Designing a minibinder against a Nitrospira RHS repeat protein

The target, an RHS repeat protein from unclassified Nitrospira, or possibly one domain of it: MTVVDEIEAVALERSWRATARLTDALNQITRFTYDPANGNLLTITDPRTHTTTVTYNAFGQPSSVTNPLNHSSTFEYDAVGNLIASTDPVGNKTQQSYDAVSRLTALIDPRGKTTQFDYDPVNQVSQITDALSGVTGFAYDPNGNLLTLTDAKNQTTTYTYDTMDRLATRKDALNRTESYGYVGEKNRARLVF

The starting binder, 63 residues long: MRREEMRRIFDRMLAEGIPHRRLARAFDLSDLENFLILLEFAFELGNGQLIVEVIQARREARR

The two are predicted to dock like this:
Amino acid sequence: MTVVDEIEAVALERSWRATARLTDALNQITRFTYDPANGNLLTITDPRTHTTTVTYNAFGQPSSVTNPLNHSSTFEYDAVGNLIASTDPVGNKTQQSYDAVSRLTALIDPRGKTTQFDYDPVNQVSQITDALSGVTGFAYDPNGNLLTLTDAKNQTTTYTYDTMDRLATRKDALNRTESYGYVGEKNRARLVF
Amino acid sequence: MRREEMRRIFDRMLAEGIPHRRLARAFDLSDLENFLILLEFAFELGNGQLIVEVIQARREARR
Repeated sequence: MTVVDEIEAVALERSWRATARLTDALNQITRFTYDPANGNLLTITDPRTHTTTVTYNAFGQPSSVTNPLNHSSTFEYDAVGNLIASTDPVGNKTQQSYDAVSRLTALIDPRGKTTQFDYDPVNQVSQITDALSGVTGFAYDPNGNLLTLTDAKNQTTTYTYDTMDRLATRKDALNRTESYGYVGEKNRARLVF
Repeated sequence: MRREEMRRIFDRMLAEGIPHRRLARAFDLSDLENFLILLEFAFELGNGQLIVEVIQARREARR
């Protein structure tokens, strides 16, 4: 069971919602803190009291994440707010390219190896091309649910959905089927790329 | 069971190489519980870029 408490800051009114917590089924608590002036997430502290810290640039964008060992990753943005670079604690840089409507088109790893993303006319990922020119293709139903994923070895995974567009089954290329059940008609996430 | 369902979808999207930007936006992050659960998943991975994308997606969802 997950129990959530939120305290969130509303700076202009001095409303004091500056912390939150998650309590899992074993009563282990993850704690979150926020800047009361602007509502930015500042820290995440796990049940073993290990803290991750987030800092922000002048535009309110996350500029660094520092892990419990005091190792920092940094993040750079373009003029429209897209994340264009991530640098890990040892200096390995991953870069991202975007099209004119801010969709991710390329991911470049620290060695310069590029993954490319292509989109269909309705803004769904239609294929991913890895650095070895291996292509994974995606097909969708009219509601935008993912129906098939075909990998570079031409092996196809097939998905089905219930009447509420919730993932019902996943069948891999070896016909091994995974089924999902739902209780009630509450929040759901769809498998949409 | 919300957490378990989110974990299954999260793990699948990671395994298929879906961009972190889209993974973070696949969940309704206007919902506080969803936000904190997804943020915890990103934290458990030690994935700073995913943490950043989840934070940004939450800010967008709350506008």

The site spreads across the target's strands and adjoining loops. It includes aliphatic residues such as Leu22, Ile44 and Val125, aromatic rings such as Phe32, Phe75, Phe138 and Tyr180, and charged groups such as Asp46, Arg170 and Glu178. The binder meets it with four helices and the loop between the first two.

Every structure and every verdict on binding here comes from computation, with no experimental measurement behind it. Each mutant is compared with its parent, the best design up to that point.

Problem: What does E5R, a charge reversal in the binder's first helix, do to the design?

Solution: The mutant underperforms in silico and is set aside. Binder Glu5 rests against target Tyr182, whereas arginine only grazes target Glu185. Binder Ile9 also loses touch with target Ala189, suggesting that the helix sits less snugly.

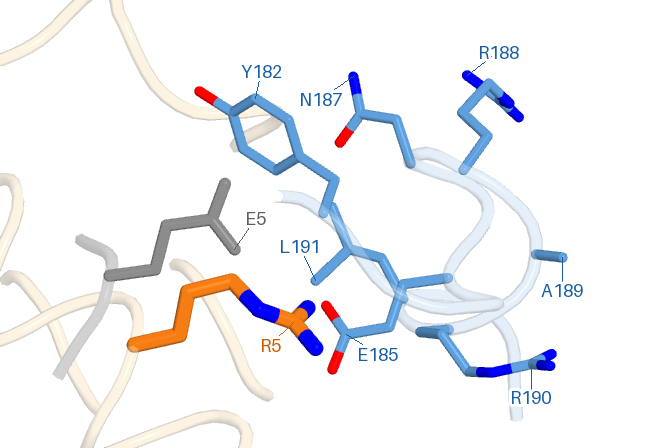
E5R is shown near target Tyr182, Glu185 and Ala189, with the old side chain in gray, the new one in orange and target residues in blue. The close-ups each come from a single predicted structure, whose polar contacts are dashed; the discussion ignores those that don't recur across predictions.

Problem: How does R12W, which puts a large aromatic ring in the first helix, compare with the parent?

Solution: The modelled interface deteriorates, so the parent stays. Binder Arg12 lies against target Leu191 and the similarly charged Arg170. Tryptophan removes that charge pairing, contacts target Leu146, Tyr159, Leu191 and Phe193, and hydrogen-bonds to Tyr159. However, binder Leu32 and Ile37 lose target Val4 and Thr2, respectively, so the local gains may come at the expense of fit elsewhere.

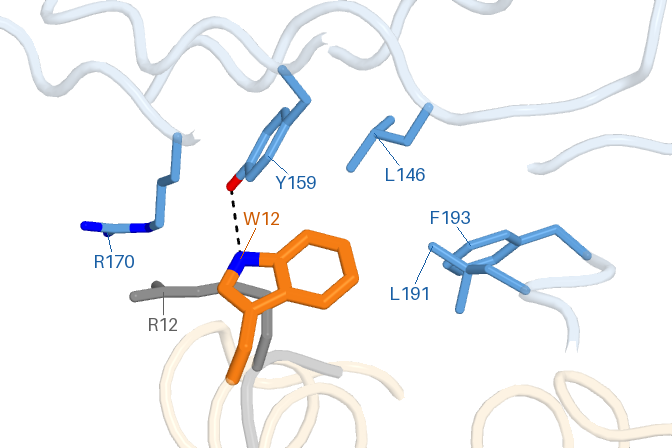
R12W is shown with target Leu146, Tyr159, Arg170, Leu191 and Phe193.

Problem: R58K exchanges one positive side chain for another in the fourth helix. What follows?

Solution: The mutant underperforms badly in silico and is dropped. Binder Arg58 makes only glancing contact with target Glu8, yet with lysine the binder cannot be placed reliably on the target. That faint contact does not explain so large an effect.

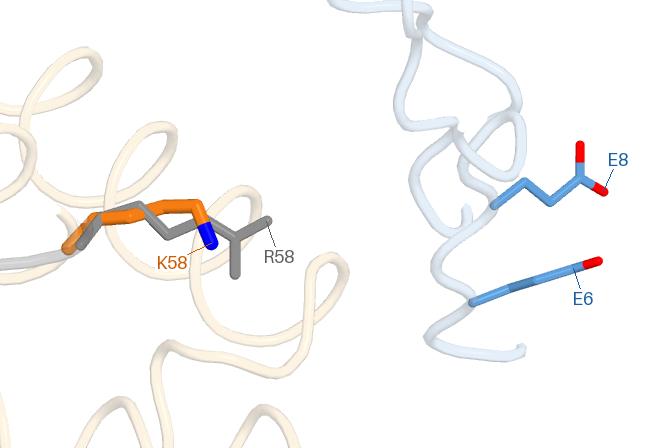
R58K is shown beside target Glu6 and Glu8.

Problem: What happens when E16A shortens an acidic side chain at the end of the first helix?

Solution: The modelled interface improves greatly, and this mutant becomes the parent. Binder Glu16 lies against target Leu149 and Phe193, while alanine keeps only Phe193. Binder Ile18 gains target Val125, and binder Glu53 takes over target Leu83 as binder Gln49 moves to target Ser86. A carboxylate is costly to shield from water, so removing it from these nonpolar surroundings probably helps.

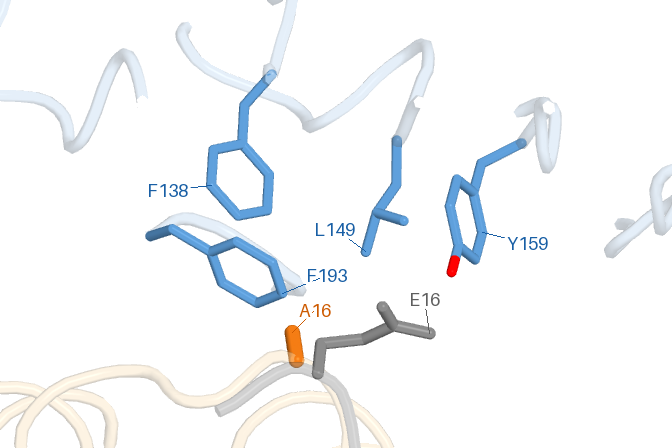
E16A is shown with target Phe138, Leu149, Tyr159 and Phe193.

Problem: How does the design respond to R22H in the second helix?

Solution: It underperforms the parent in silico, and arginine stays. Binder Arg22 contacts target Tyr119 and Val125 and hydrogen-bonds to the backbone of target Asn123 and Phe193. Histidine bonds to Tyr119 instead and adds packing against target Leu104 and Phe193, while binder Ala16 and Ile18 lose target Phe193 and Val125, respectively. Arginine's long reach to the backbone seems to matter more than the added packing.

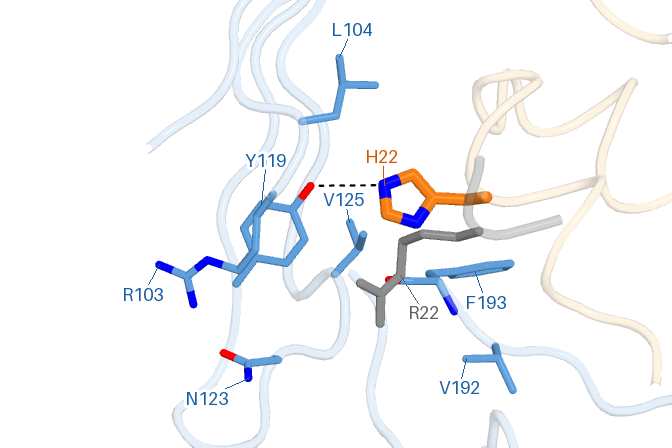
R22H is shown with target Leu104, Tyr119, Asn123, Val125 and Phe193.

Problem: What is the combined effect of I9R and M13N in the first helix and Q56L in the fourth?

Solution: The mutant is about level with the parent in silico, and none of the substitutions is kept. Binder Ile9 contacts target Arg190 and Leu191, and binder Met13 contacts target Phe193, but their polar replacements find no lasting partner. Binder Leu56 retains glutamine's contact with target Pro62 and adds Tyr77. Gains and losses may cancel, though their separate effects are unknown.

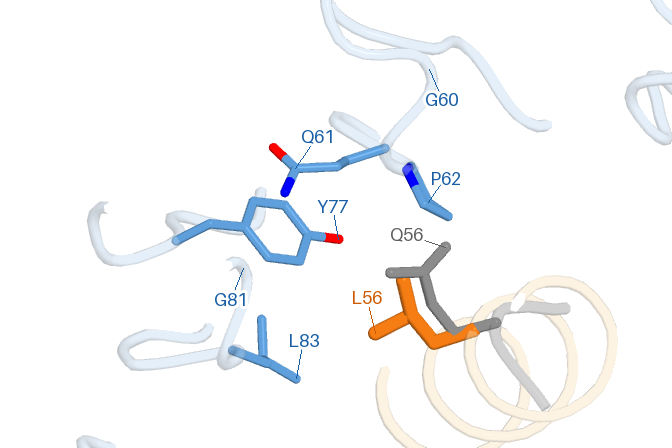
Q56L is shown with target Pro62, Tyr77 and Leu83.

Problem: What does I18T do in the loop between the first two helices?

Solution: The modelled interface deteriorates sharply, and the parent stands. Binder Ile18 nestles against target Val125 and Phe193, while threonine holds no consistent contact. Binder Arg8 and Ile9 also lose target Tyr180 and Leu191, respectively. Threonine is probably too small and polar to anchor the loop on this hydrophobic patch.

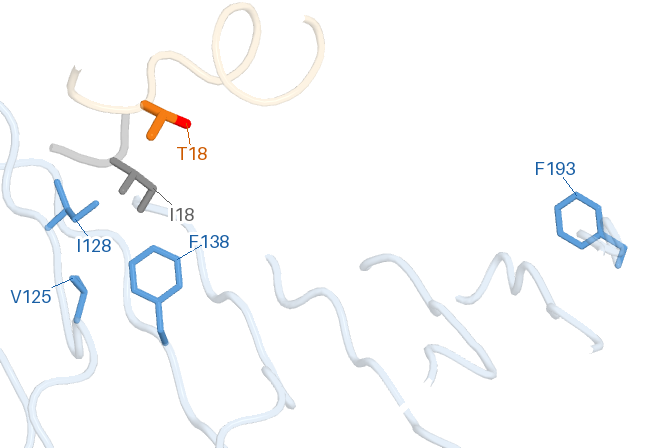
I18T is shown with target Val125, Ile128, Phe138 and Phe193.

Problem: G17I adds a branched hydrophobic side chain to the same loop. How does it fare?

Solution: This mutant underperforms by a wide margin in silico and is discarded. Binder Gly17 just brushes target Phe117 and Ile128. Isoleucine meets target Leu104 and Leu107 with the binder in a changed position, and binder Arg8 and Ile9 lose contacts. Glycine may permit a turn or close approach that isoleucine cannot.

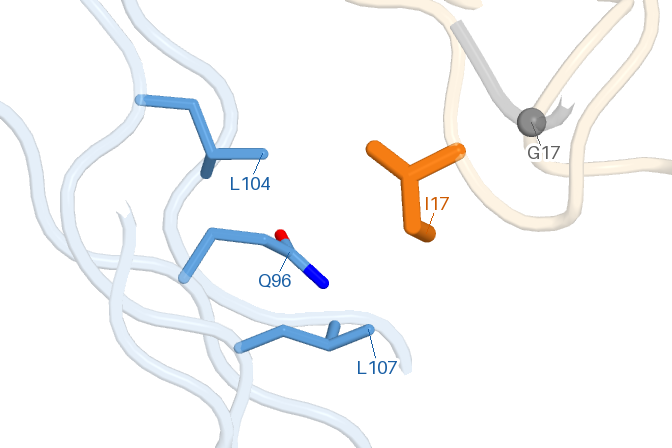
G17I is shown near target Gln96, Leu104 and Leu107, with the old binder laid onto the new pose.

Problem: What comes of combining L38A and F43D in the third helix with Q49S in the fourth?

Solution: The mutant outperforms the parent in silico, and all three substitutions carry forward. Binder Phe43 lies against target Ile44, Asp46 and Thr52. Aspartate keeps Ile44 and hydrogen-bonds to Thr52, although it sits near the like charge of Asp46. Binder position 38 has no stable target contact before or after, and binder Ser49 only skims target Phe75 and Ser86, where glutamine rested on Ser86. Binder Leu36 and Ile51 gain target Ala20 and Ile44, respectively. The hydrogen bond may help, but no substitution can be credited alone.

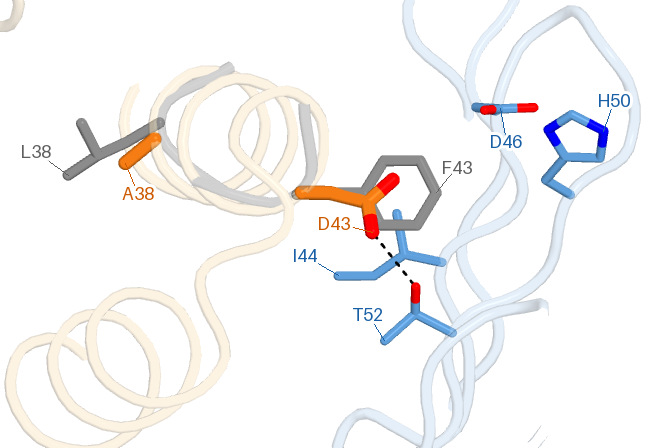
F43D and L38A are shown with target Ile44, Asp46, His50 and Thr52.

Problem: How does L36K, in the third helix, affect the design?

Solution: The modelled interface deteriorates, so leucine remains. Binder Leu36 sits among target Ala20, Leu22 and Phe32. Lysine keeps the latter two and hydrogen-bonds to the backbone of target Arg21, but loses Ala20. The bond probably fails to repay the cost of placing a charge in a nonpolar patch.

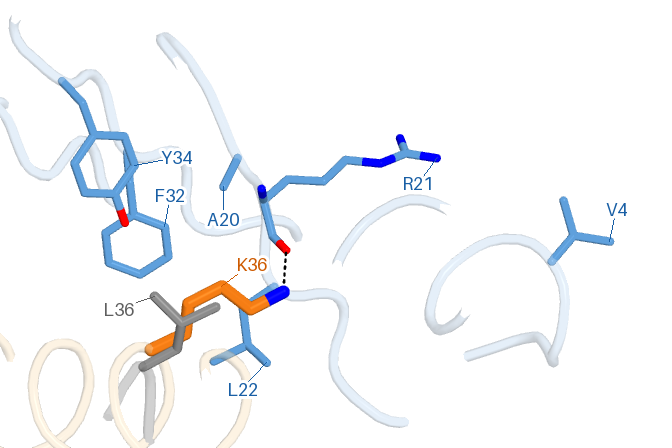
L36K is shown with target Ala20, Arg21, Leu22 and Phe32.

Problem: What happens when E5A, A16E and L36E redistribute negative charge across the first and third helices?

Solution: The combination underperforms in silico and is not kept. Binder position 5 loses target Tyr182, and position 16 loses target Phe138 and Phe193. Binder Glu36 retains target Phe32 and hydrogen-bonds to Tyr34, but gives up Ala20 and Leu22, and the binder settles differently. Charge at two nonpolar patches is a plausible cause, though the effects cannot be separated here.

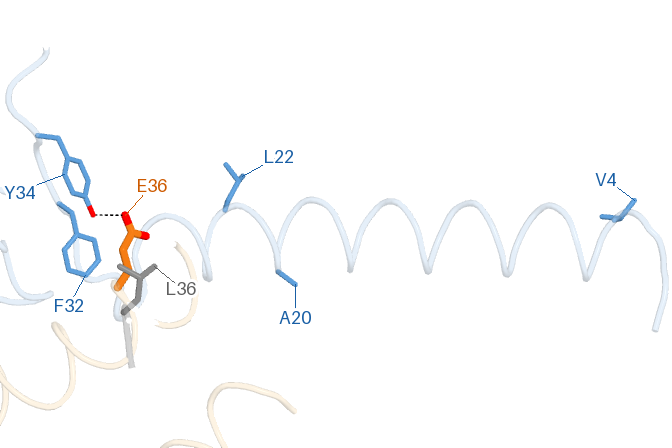
L36E is shown with target Ala20, Leu22, Phe32 and Tyr34.

Problem: A16F places an aromatic ring at the end of the first helix. What is the result?

Solution: The modelled interface deteriorates severely, and alanine stays. Binder Ala16 touches target Phe138 and Phe193, whereas phenylalanine finds no regular partner. The binder moves, and its Glu5, Pro19 and Arg21 lose target Tyr182, Leu104 and Tyr98, respectively. The ring appears too bulky, despite its hydrophobic character.

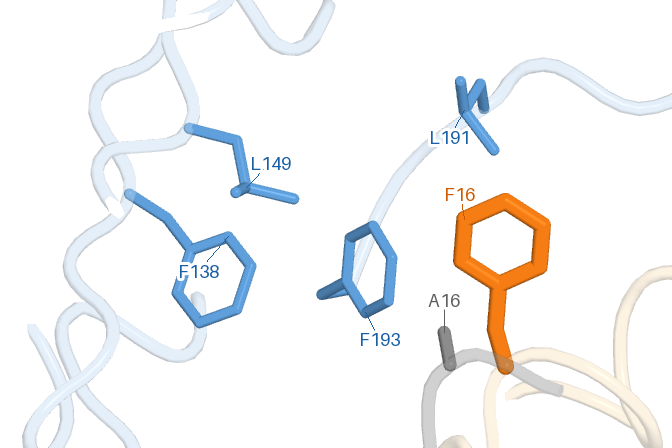
A16F is shown with target Phe138, Leu149, Leu191 and Phe193.

Problem: What does L32E, which introduces an acid early in the third helix, do?

Solution: The modelled interface improves, making this mutant the parent. Binder Leu32 contacts target Val10, while glutamate only lightly meets target Arg17, Ala20 and Tyr34. Binder Phe27 and Glu33 also lose contacts, so packing does not explain the gain. Glutamate may suit a partly exposed spot near the target's positive Arg17, but no salt bridge is seen.

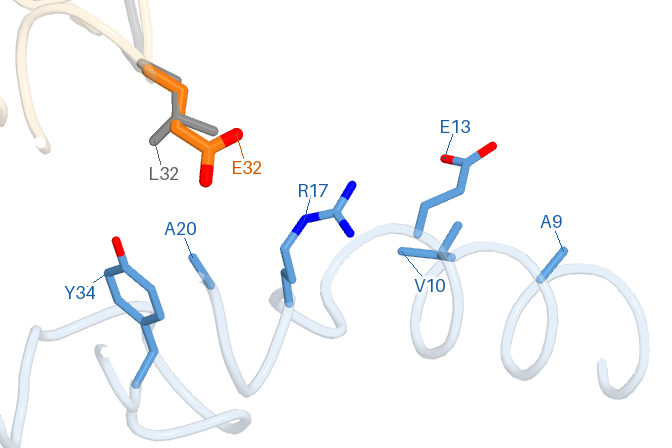
L32E is shown with target Val10, Arg17, Ala20 and Tyr34.

Problem: How does A16E fare on its own in this parent?

Solution: It underperforms in silico, so alanine is retained. Binder Ala16 touches target Phe138, while glutamate lies against target Leu149. Binder Ile18 and Glu53 lose target Val125 and Leu83, contacts they gained with E16A. Together with A16F, this suggests that the position needs a small, uncharged side chain.

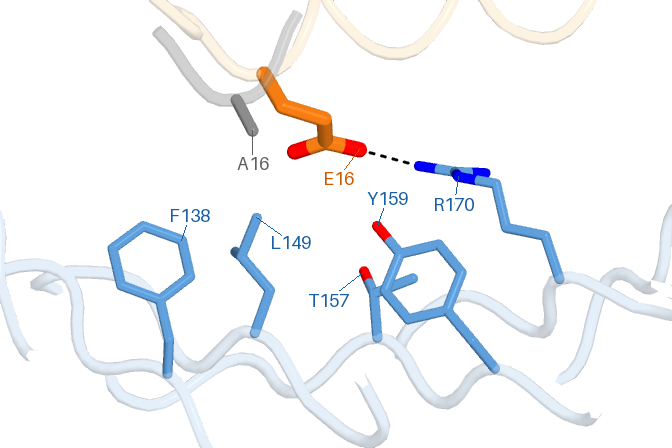
A16E is shown with target Phe138, Leu149 and Tyr159.

Problem: V52I adds one carbon to a side chain in the fourth helix. What is its effect?

Solution: The mutant roughly ties with the parent in silico and is not adopted. Binder Val52 contacts target Pro62 and Phe75. Isoleucine also reaches target Tyr77 and Leu83, but binder Glu53 loses Leu83, so the extra carbon may largely redistribute packing.

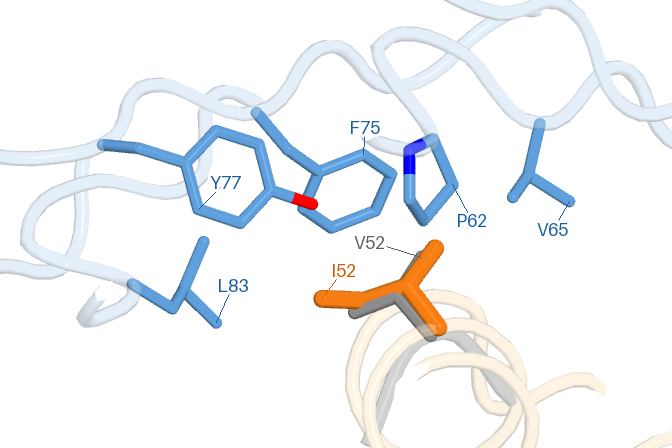
V52I is shown with target Pro62, Phe75, Tyr77 and Leu83.

Problem: What follows from E4K, a charge reversal near the start of the first helix?

Solution: The modelled interface is essentially unchanged, and the parent stays. Neither side chain engages the target consistently, which probably explains the tolerance. Binder Glu40 gains contact with target Thr30 without evident benefit.

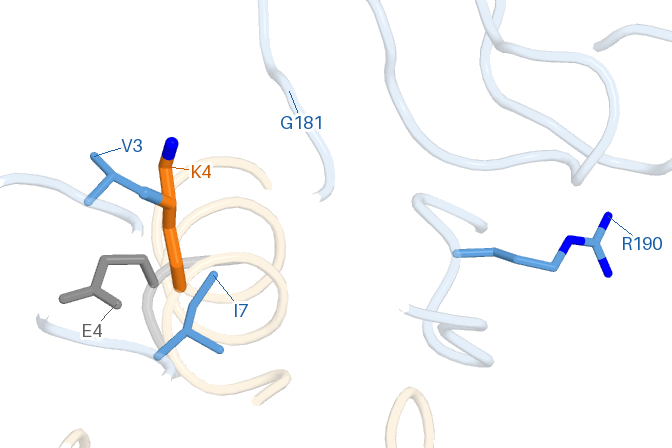
E4K is shown with target Val3, Ile7, Gly181 and Arg190.

The best design overall carries E16A, L32E, L38A, F43D and Q49S. It far outperforms the starting binder in silico, and its interface is predicted with confidence.

Its sequence: MRREEMRRIFDRMLAAGIPHRRLARAFDLSDEENFLIALEFADELGNGSLIVEVIQARREARR

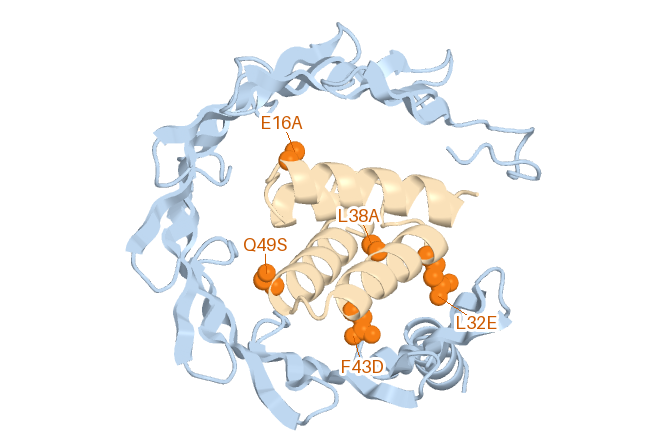
The final complex is shown with the target in pale blue, the binder in pale orange and the side chains that differ from the start as orange spheres.

The predictions favor a close fit around the binder's first loop: a small alanine at position 16 against target Phe138, glycine at 17, and hydrophobic isoleucine at 18 against target Val125. They also favor binder Arg22 reaching the backbone of target Asn123, binder Glu5 against target Tyr182, and binder Arg12, which forms a salt bridge with target Glu178 and a hydrogen bond with Tyr180.

Along the third and fourth helices, the modelled interface rests mainly on aliphatic side chains. Binder Leu36 covers target Ala20, Leu22 and Phe32, and either valine or isoleucine at binder position 52 suits target Pro62 and Phe75. Binder Leu39 and Ile55 add packing around target Leu41, though neither is varied. Glutamate is favored over leucine at binder position 32, while binder Ala38, Asp43 and Ser49 are supported only as a set.

In the binder, the predictions argue against bulk at positions 16 and 17, charge at 16 and 36, a small polar residue at 18, and lysine in place of Arg58. They also caution against enlarging one residue's footprint when the rest of the binder loses its seating.